# Side-chain substitutions in a nanobody directed at a Spy0128 family protein

The target is a Spy0128 family protein from Bacilli, possibly a single domain of it.

Target sequence: MTNTYKAAETKATITATKALNGSTLKDDQFEFELKEGAKVVGTAKNKADGTVTFEDITYTEVGEHEYTVTEKAGNEAGVTYDSKSYTVKVKVTDNGQGQLEATVTDNNPTITNTYKAAETKATITAKKY

Starting nanobody, numbered sequentially along the chain: QVQLQESGGGVVGPGGSLRLACAFSGRTDGIVLNAWFRQTPGEERDFVAAIVWSNGVTSYGDFVEGRFTITRDNAKNTVNLQMNFLKPEDTADYYCAALVIFPTGSPKTYWGQGTQVTVSS

Co-folded model of the target and the binder:
């Protein structure tokens, strides 16, 4: 048996803020993916207050990780979905005291959808008279 | 690390208006989202309004129905809730909240102590 050094694991929490212009945001209205490369490593849905929280990611080794947060396209009528990808980076370092430490850069991107109702028929009705 | 202080609660008649304020102190540079919640005894907190600190985008709970407006003043570290056309069902303790995120550590929500709003004839 040999004793080897290994720093205690650490965790990072990646979040986003969801906004909906033109309508009221509801719990679980929109769905989001957290990806590392092509691999989906987490999913989440928004709360009415706009918060989106992915499950914690556990790290057992030093290293650098790049993630993208994206909203899954949906079919809700009147909604224009944000199609951008948002990069979040995690750097895991050893603090020299037996503990890994995660530093998260560009956490909590704001992801914004826009709702517009269809135009009314008021103009068409006026022309009939 | 972040302290929140609500003010502006009180008693008004139906149809009246109140303006709640929330002042932040401490390590406020990590605030990313501010919100108001309300609570009646024995119930969970209901979402009232939120504002994204960086760009000012707002959201509201369904029951607000256009009657409340959340605004911010980044220079004063304050968030306000203008409440118009108040109804008896708006009676509750109103809590300010801040979501704080730094590069290290987990995201954390801080809460104020609450301010009572009572709407009665």
């Amino acid at each position: 048996m040999t004793n080897t050094y290994k720093a205690a694991e650490t965790k990072a929490t990646i979040t986003a803020t969801k906004a909906l212009n033109g309508s009221t945001l509801k719990d679980d209205q929109f769905e989001f993916e957290l990806k590392e490369g092509a691999k989906v490593v987490g999913t989440a849905k928004n709360k009415a207050d706009g918060t989106v929280t992915f499950e914690d990611i556990t790290y057992t080794e030093v290293g650098e990780h790049e993630y993208t947060v994206t909203e899954k396209a949906g079919n809700e009528a009147g909604v224009t979905y944000d199609s951008k990808s948002y990069t979040v980076k995690v750097k895991v370092t050893d603090n020299g005291q037996g503990q890994l430490e995660a530093t998260v850069t560009d956490n909590n991107p704001t992801i914004t959808n826009t709702y517009k109702a269809a135009e009314t028929k008021a103009t068409i009705t006026a022309k009939k008279y | 690390q972040v302290q929140l202080q609500e003010s502006g609660g009180g008693v008004v008649g139906p149809g009246g208006s109140l303006r709640l304020a929330c002042a932040f102190s401490g390590r406020t540079d990590g605030i990313v989202l501010n919100a108001w919640f309300r609570q009646t005894p024995g119930e969970e907190r209901d979402f009232v309004a939120a504002i994204v600190w960086s760009n000012g985008v707002t959201s509201y709970g369904d029951f607000v129905e256009g009657r409340f407006t959340i605004t911010r003043d980044n220079a004063k570290n304050t968030v306000n809730l203008q409440m118009n056309f108040l109804k008896p069902e708006d009676t509750a303790d109103y809590y300010c909240a801040a979501l704080v995120i730094f590069p290290t550590g987990s995201p954390k929500t801080y809460w104020g102590q609450g301010t009572q709003v009572t709407v009665s004839s």

All structures and effects on binding described here come from computation, not experiment.

(1) With histidine in place of Asn55, tyrosine in place of Ser59 and glutamate in place of Ile101, the nanobody is expected to be a much weaker binder. Ile101, in CDR3, originally rests against target Asn107 and Asn108, while the other two, in CDR2, only graze the target. The variant cannot be placed reliably, leaving the cause unresolved.

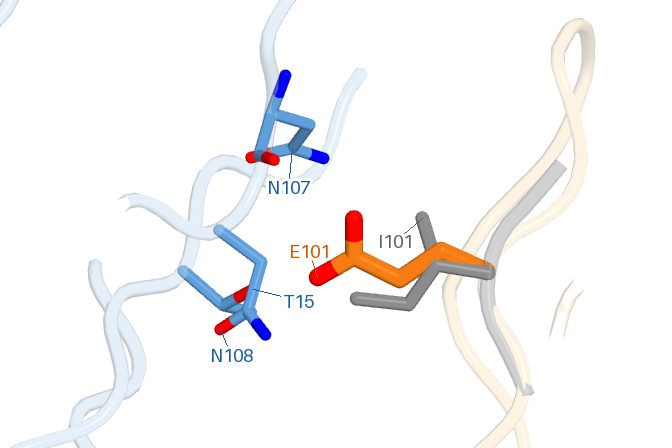
Glutamate in place of Ile101, overlaid on the earlier pose near target Thr15, Asn107 and Asn108, with the old side chain gray, the new orange and target residues blue. Here and below, any dashes link polar atoms that lie close in one sampled model; the text follows the consensus of the predictions, so the two can differ.

(2) Tyrosine in place of Ser54, with histidine in place of both Thr104 and Pro107, makes predicted affinity fall steeply. The original residues lie near target Thr110, Thr103 and the Thr13/Thr15 pair, respectively. Larger rings may crowd these strand surfaces, but no dependable binding geometry emerges.

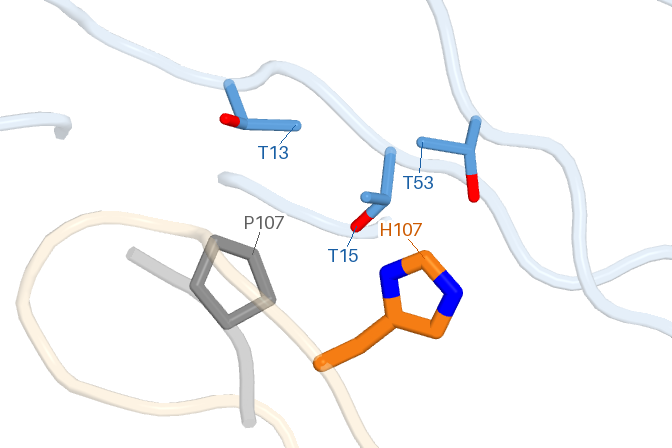
Histidine in place of Pro107, with target Thr13, Thr15 and Thr53.

(3) A design carrying threonine in place of Val57, leucine in place of Ile101 and glutamate in place of Pro107 also ranks far lower. The nonpolar contacts of Val57 with target Ala19 and of Pro107 with target Thr13 and Thr15 may suit polar replacements poorly, though the new pose is too uncertain to tell.

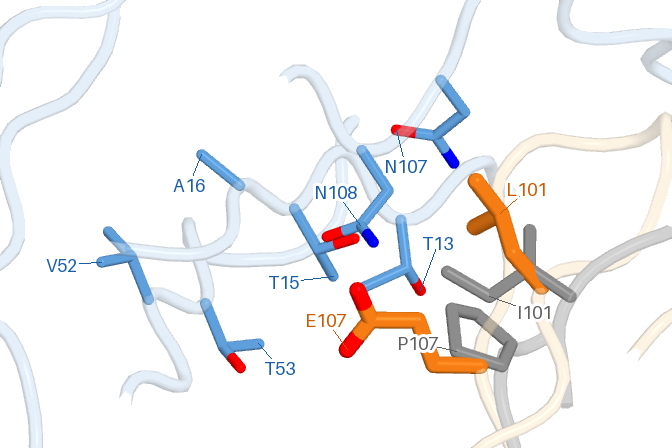
Leucine in place of Ile101 and glutamate in place of Pro107, overlaid on the earlier pose near target Thr13, Thr15, Asn107 and Asn108.

(4) Valine in place of Ile101 outperforms the starting nanobody in silico and becomes the running best. Valine still meets target Asn107 and Asn108, and hydrogen bonds appear elsewhere: from Asn55 to target Thr112, Ser59 to the target's Ala48 backbone, and Ser106 to target Thr13. Removing one carbon may let the loops settle closer.

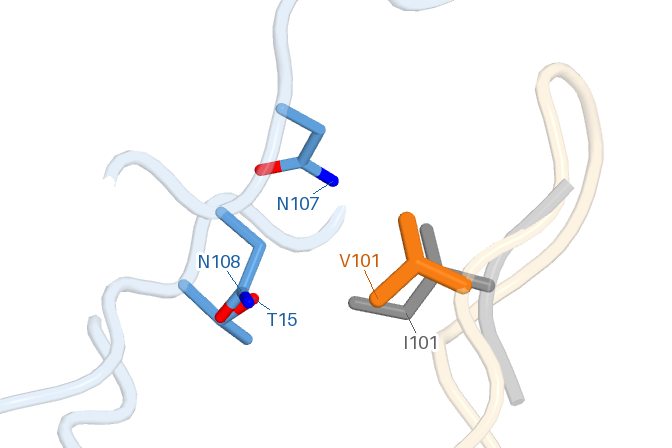
Valine in place of Ile101, with target Thr15, Asn107 and Asn108.

(5) Arginine in place of Val32, in CDR1, is predicted to be harmless but brings no gain and is not retained. Both side chains lie against target Asn108, although Pro107 loses contact with target Thr13. The flexible arginine may be able to direct its charge toward solvent.

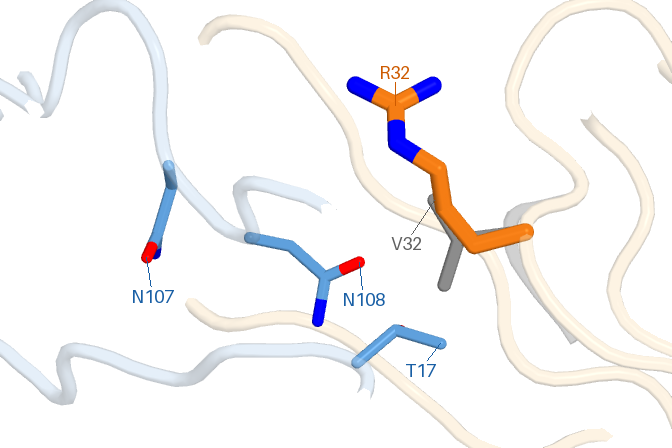
Arginine in place of Val32, with target Thr17, Asn107 and Asn108.

(6) Predicted affinity falls sharply with arginine in place of Leu33. Where leucine only skims the surface, arginine hydrogen-bonds to target Thr17, Thr51 and the Asp49 backbone. However, Val52 leaves target Thr17, and Ser54 and Asn55 lose their bonds to target Thr110 and Thr112, suggesting that arginine makes room by displacing CDR2.

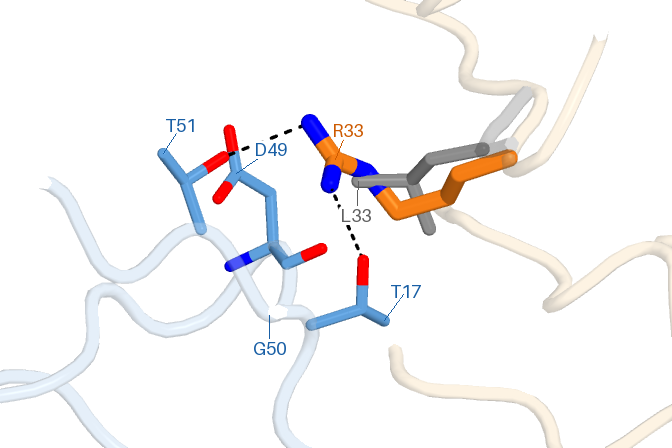
Arginine in place of Leu33, with target Thr17, Asp49, Gly50 and Thr51.

(7) Threonine in place of Ser59, tyrosine in place of Leu99 and alanine in place of Ser106 are together predicted to be helpful, giving a new running best. Thr59 exchanges serine's bond to the target's Ala48 backbone for one to the Leu25 backbone and nestles against target Leu25 and Asp49. Tyr99 covers target Thr15 and Thr51, a patch leucine scarcely reached. Ala106 gives up the bond to target Thr13, and framework Phe37 leaves target Asp49. Fuller packing plausibly outweighs these losses, but no single substitution can be credited.

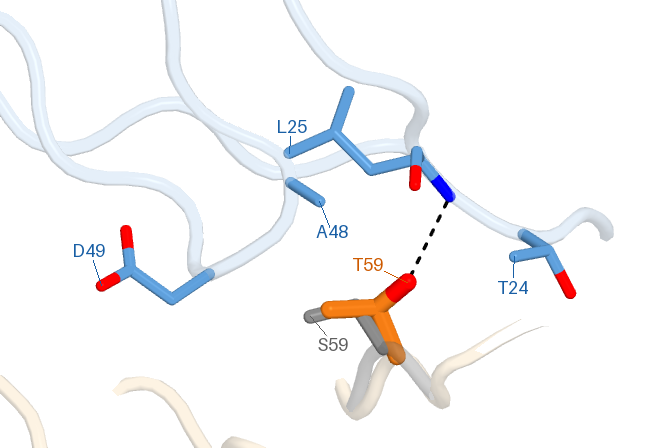
Threonine in place of Ser59, with target Thr24, Leu25, Ala48 and Asp49.

(8) Proline in place of Val32 underperforms the running best in silico. Contact with target Asn108 persists, so the contacts offer no explanation; proline may restrict the CDR1 backbone unfavorably.

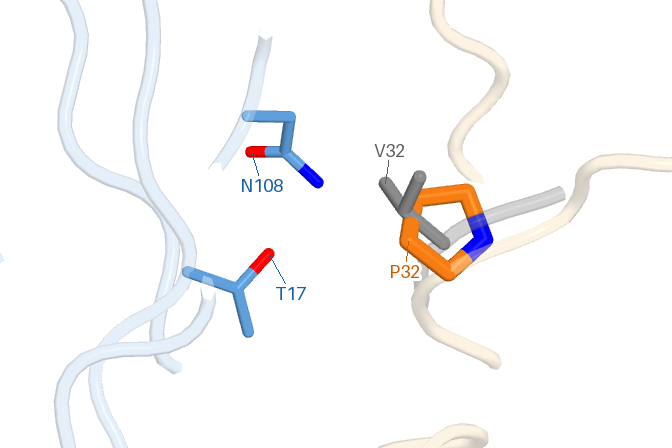
Proline in place of Val32, with target Thr17 and Asn108.

(9) Combining isoleucine in place of Val32, serine in place of Thr59 and arginine in place of Pro103 ranks much lower. Ile32 stays against target Asn108, while Arg103 keeps the backbone hydrogen bond to target Val104 and adds contact with target Thr103. Ser59 returns to the target's Ala48 backbone, and Phe37 regains target Asp49. Losing threonine's hold on target Leu25 is one possible cause.

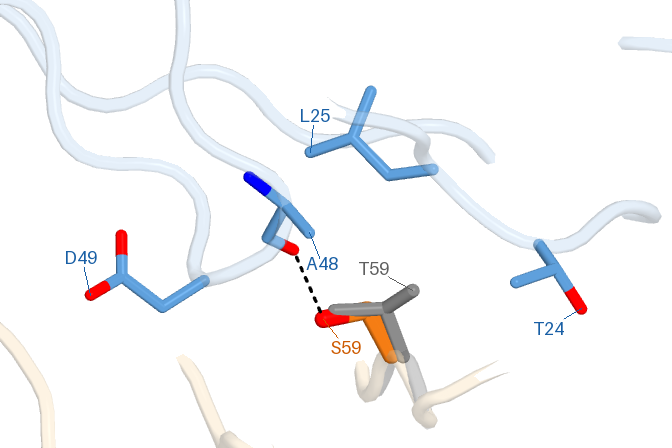
Serine in place of Thr59, with target Thr24, Leu25, Ala48 and Asp49.

(10) Arginine in place of Ser54, phenylalanine in place of Val57 and leucine in place of Tyr99 yield what is expected to be a far weaker binder. Its pose is unresolved. Bulk may disrupt the Ser54 bond to target Thr110 or the fit of Val57 against target Ala19 and Asn21, while leucine offers less surface than tyrosine.

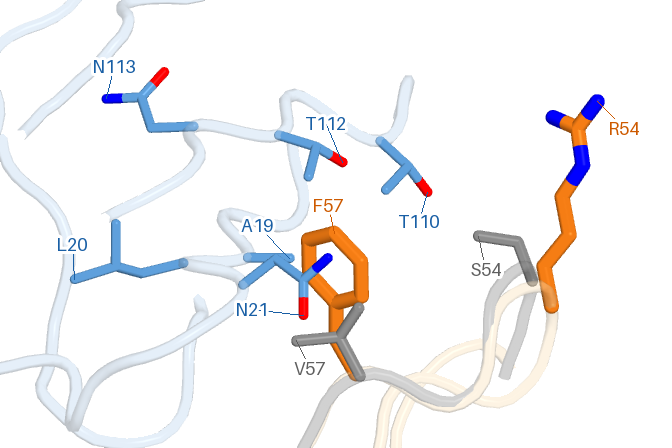
Phenylalanine in place of Val57 and arginine in place of Ser54, overlaid on the earlier pose near target Ala19, Asn21, Thr110 and Thr112.

(11) With valine in place of both Thr59 and Tyr99, and leucine in place of Pro107, predicted affinity falls greatly. No trustworthy pose is available, but the substitutions remove the hydroxyl facing target Leu25 and both rings lying against target Thr15, any of which could matter.

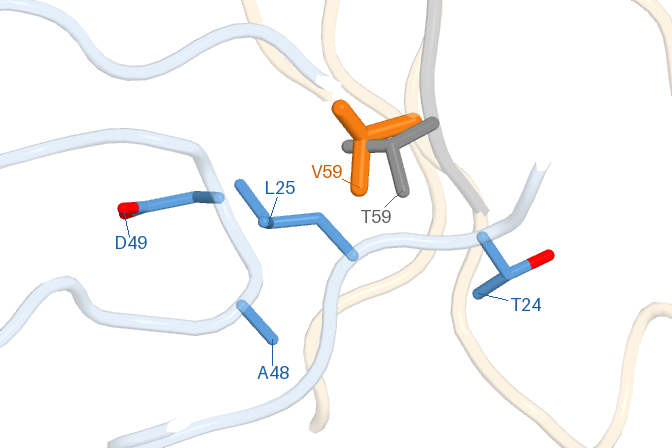
Valine in place of Thr59, overlaid on the earlier pose near target Thr24, Leu25, Ala48 and Asp49.

(12) Leucine in place of Val32 is predicted to be very harmful. It still touches target Asn108, but Ala50 leaves target Asp49, and the Ser54 and Asn55 hydrogen bonds disappear. Since the longer arginine is tolerated in design 5, leucine's branching, more than its size, may be what shifts CDR2.

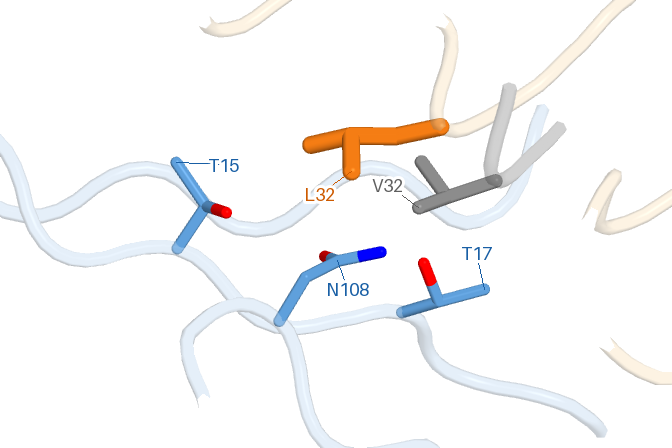
Leucine in place of Val32, with target Thr15, Thr17 and Asn108.

(13) Glycine in place of Thr104 underperforms badly in silico. Threonine leans on target Thr103, whereas glycine only brushes that strand, and neighboring Pro103 loses its backbone bond to target Val104. The threonine probably both supplies contact and steadies CDR3.

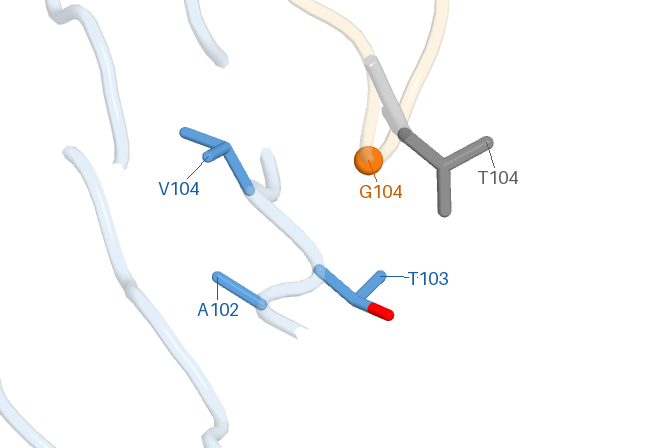
Glycine in place of Thr104, with target Ala102, Thr103 and Val104.

(14) Arginine in place of Pro103, now alone, ranks about level with the running best, which stands. The backbone bond to target Val104 survives, and contact with target Thr103 is gained as Pro107 leaves target Thr15. The drop in design 9 therefore probably involves its other substitutions.

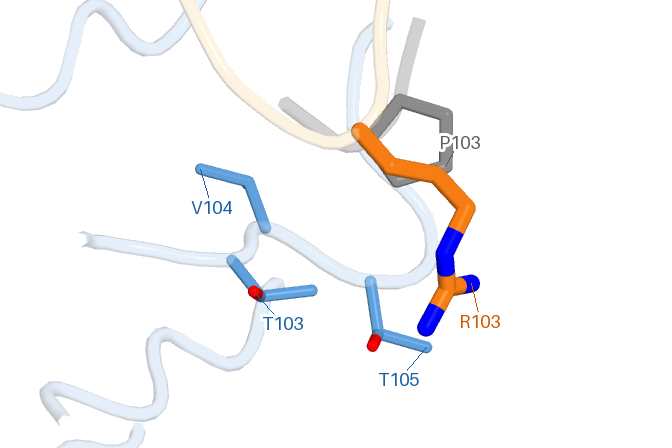
Arginine in place of Pro103, with target Thr103, Val104 and Thr105.

(15) Isoleucine in place of Val32, serine in place of Thr59 and leucine in place of Val101 make an expected weaker binder. Ile32 and Leu101 keep their asparagine partners on the target, but Ser59 loses target Leu25. The Ser54 and Asn55 bonds and the contact of Pro107 with target Thr15 also vanish, suggesting a broader shift in fit.

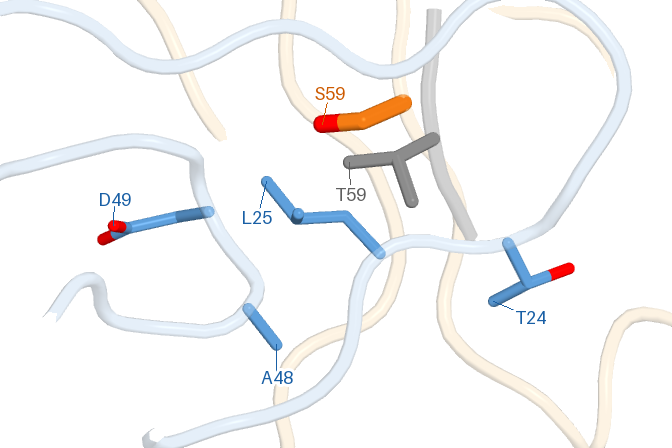
Serine in place of Thr59, with target Thr24, Leu25, Ala48 and Asp49.

(16) Serine in place of each of Val52, Thr59 and Pro103 ranks lower. Ser103 preserves the backbone bond to target Val104, but Ser52 no longer holds target Thr17, Ser59 loses target Leu25, and Asn55 loses its bond to target Thr112. The smaller CDR2 side chains probably leave that surface underfilled.

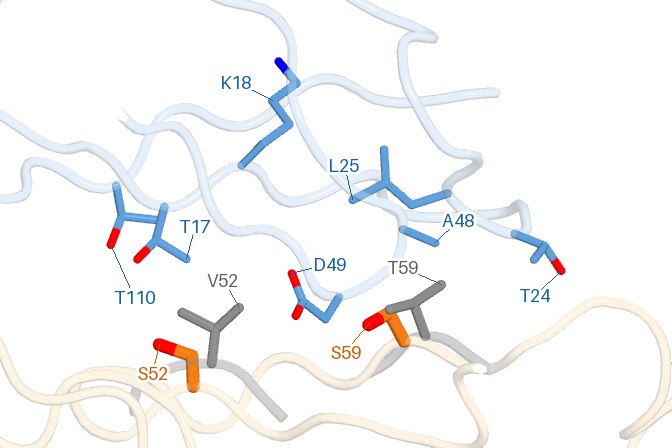
Serine in place of Thr59 and Val52, with target Thr17, Thr24, Leu25, Ala48 and Asp49.

(17) Threonine in place of Val32, arginine in place of Leu33 and glutamine in place of Val101 are jointly predicted to be strongly harmful. Thr32 remains against target Asn108. Arg33 repeats its earlier hydrogen bonds and adds a salt bridge to target Asp49, Gln101 bonds to target Thr15 and the Thr13 backbone, and Asp62 bonds to target Thr24. Yet Ala50, Ser54 and Asn55 lose their partners, and the new polar contacts apparently cannot compensate.

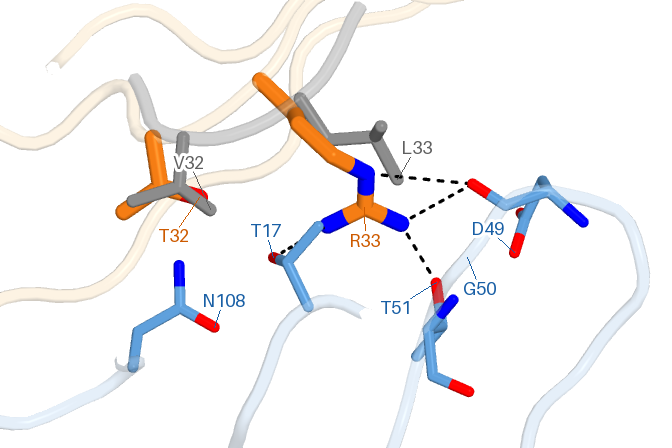
Arginine in place of Leu33 and threonine in place of Val32, with target Thr17, Asp49, Thr51 and Asn108.

(18) Threonine in place of Pro103 leaves predicted affinity essentially unchanged and is not carried forward. The bond to target Val104 persists, as it can with varied side chains because it joins the two backbones.

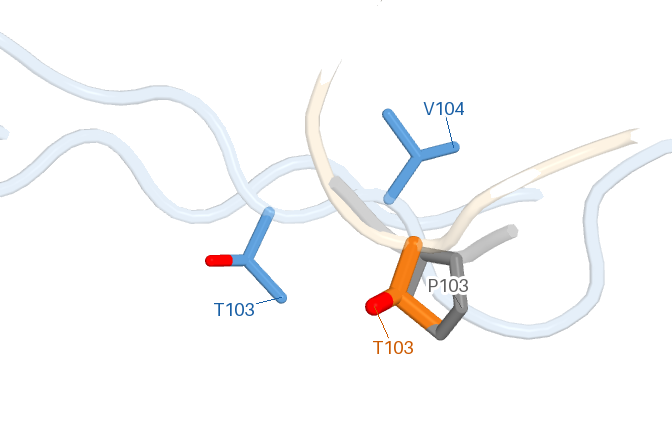
Threonine in place of Pro103, with target Thr103 and Val104.

The best overall is design 7, which carries Thr59, Tyr99, Val101 and Ala106 and is expected to be a far stronger binder than the starting nanobody, with a confidently modelled interface.

Final sequence: QVQLQESGGGVVGPGGSLRLACAFSGRTDGIVLNAWFRQTPGEERDFVAAIVWSNGVTTYGDFVEGRFTITRDNAKNTVNLQMNFLKPEDTADYYCAAYVVFPTGAPKTYWGQGTQVTVSS

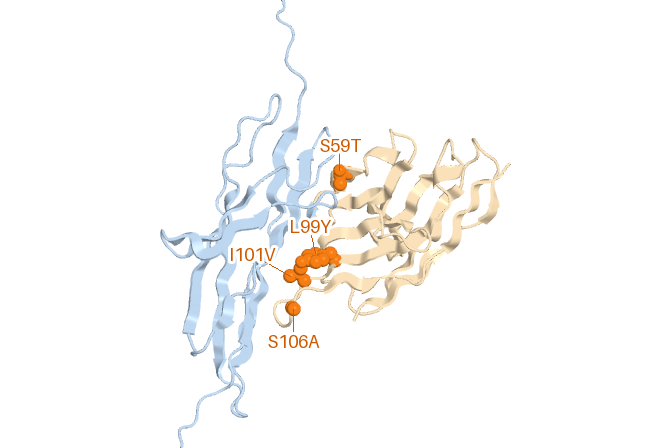
The final complex, with the target pale blue, the nanobody pale orange and side chains that differ from the start as orange spheres.

On this threonine-rich target, the predictions favor mostly compact, uncharged side chains. In CDR3, they favor valine at 101 against target Asn107 and Asn108, and threonine at 104 against target Thr103. Position 103 supplies a backbone bond and accepts proline, arginine or threonine. Tyr99 and Pro107 cover the patch around target Thr15, although neither is tested alone.

In CDR2, the favored arrangement has small hydrogen-bonding residues at 54 and 55 for target Thr110 and Thr112, valines at 52 and 57 against target Thr17 and Ala19, and threonine at 59 for target Leu25. Much of this rests on combined substitutions. The nanobody's Leu33, Phe47 and Ala50 complete the contact around target Asp49.

The predictions argue against leucine or proline at 32, arginine at 33 and glycine at 104. They also disfavor gaining polar contacts at the expense of the existing fit, since every design seen to lose the Ser54 or Asn55 hydrogen bond ranks lower.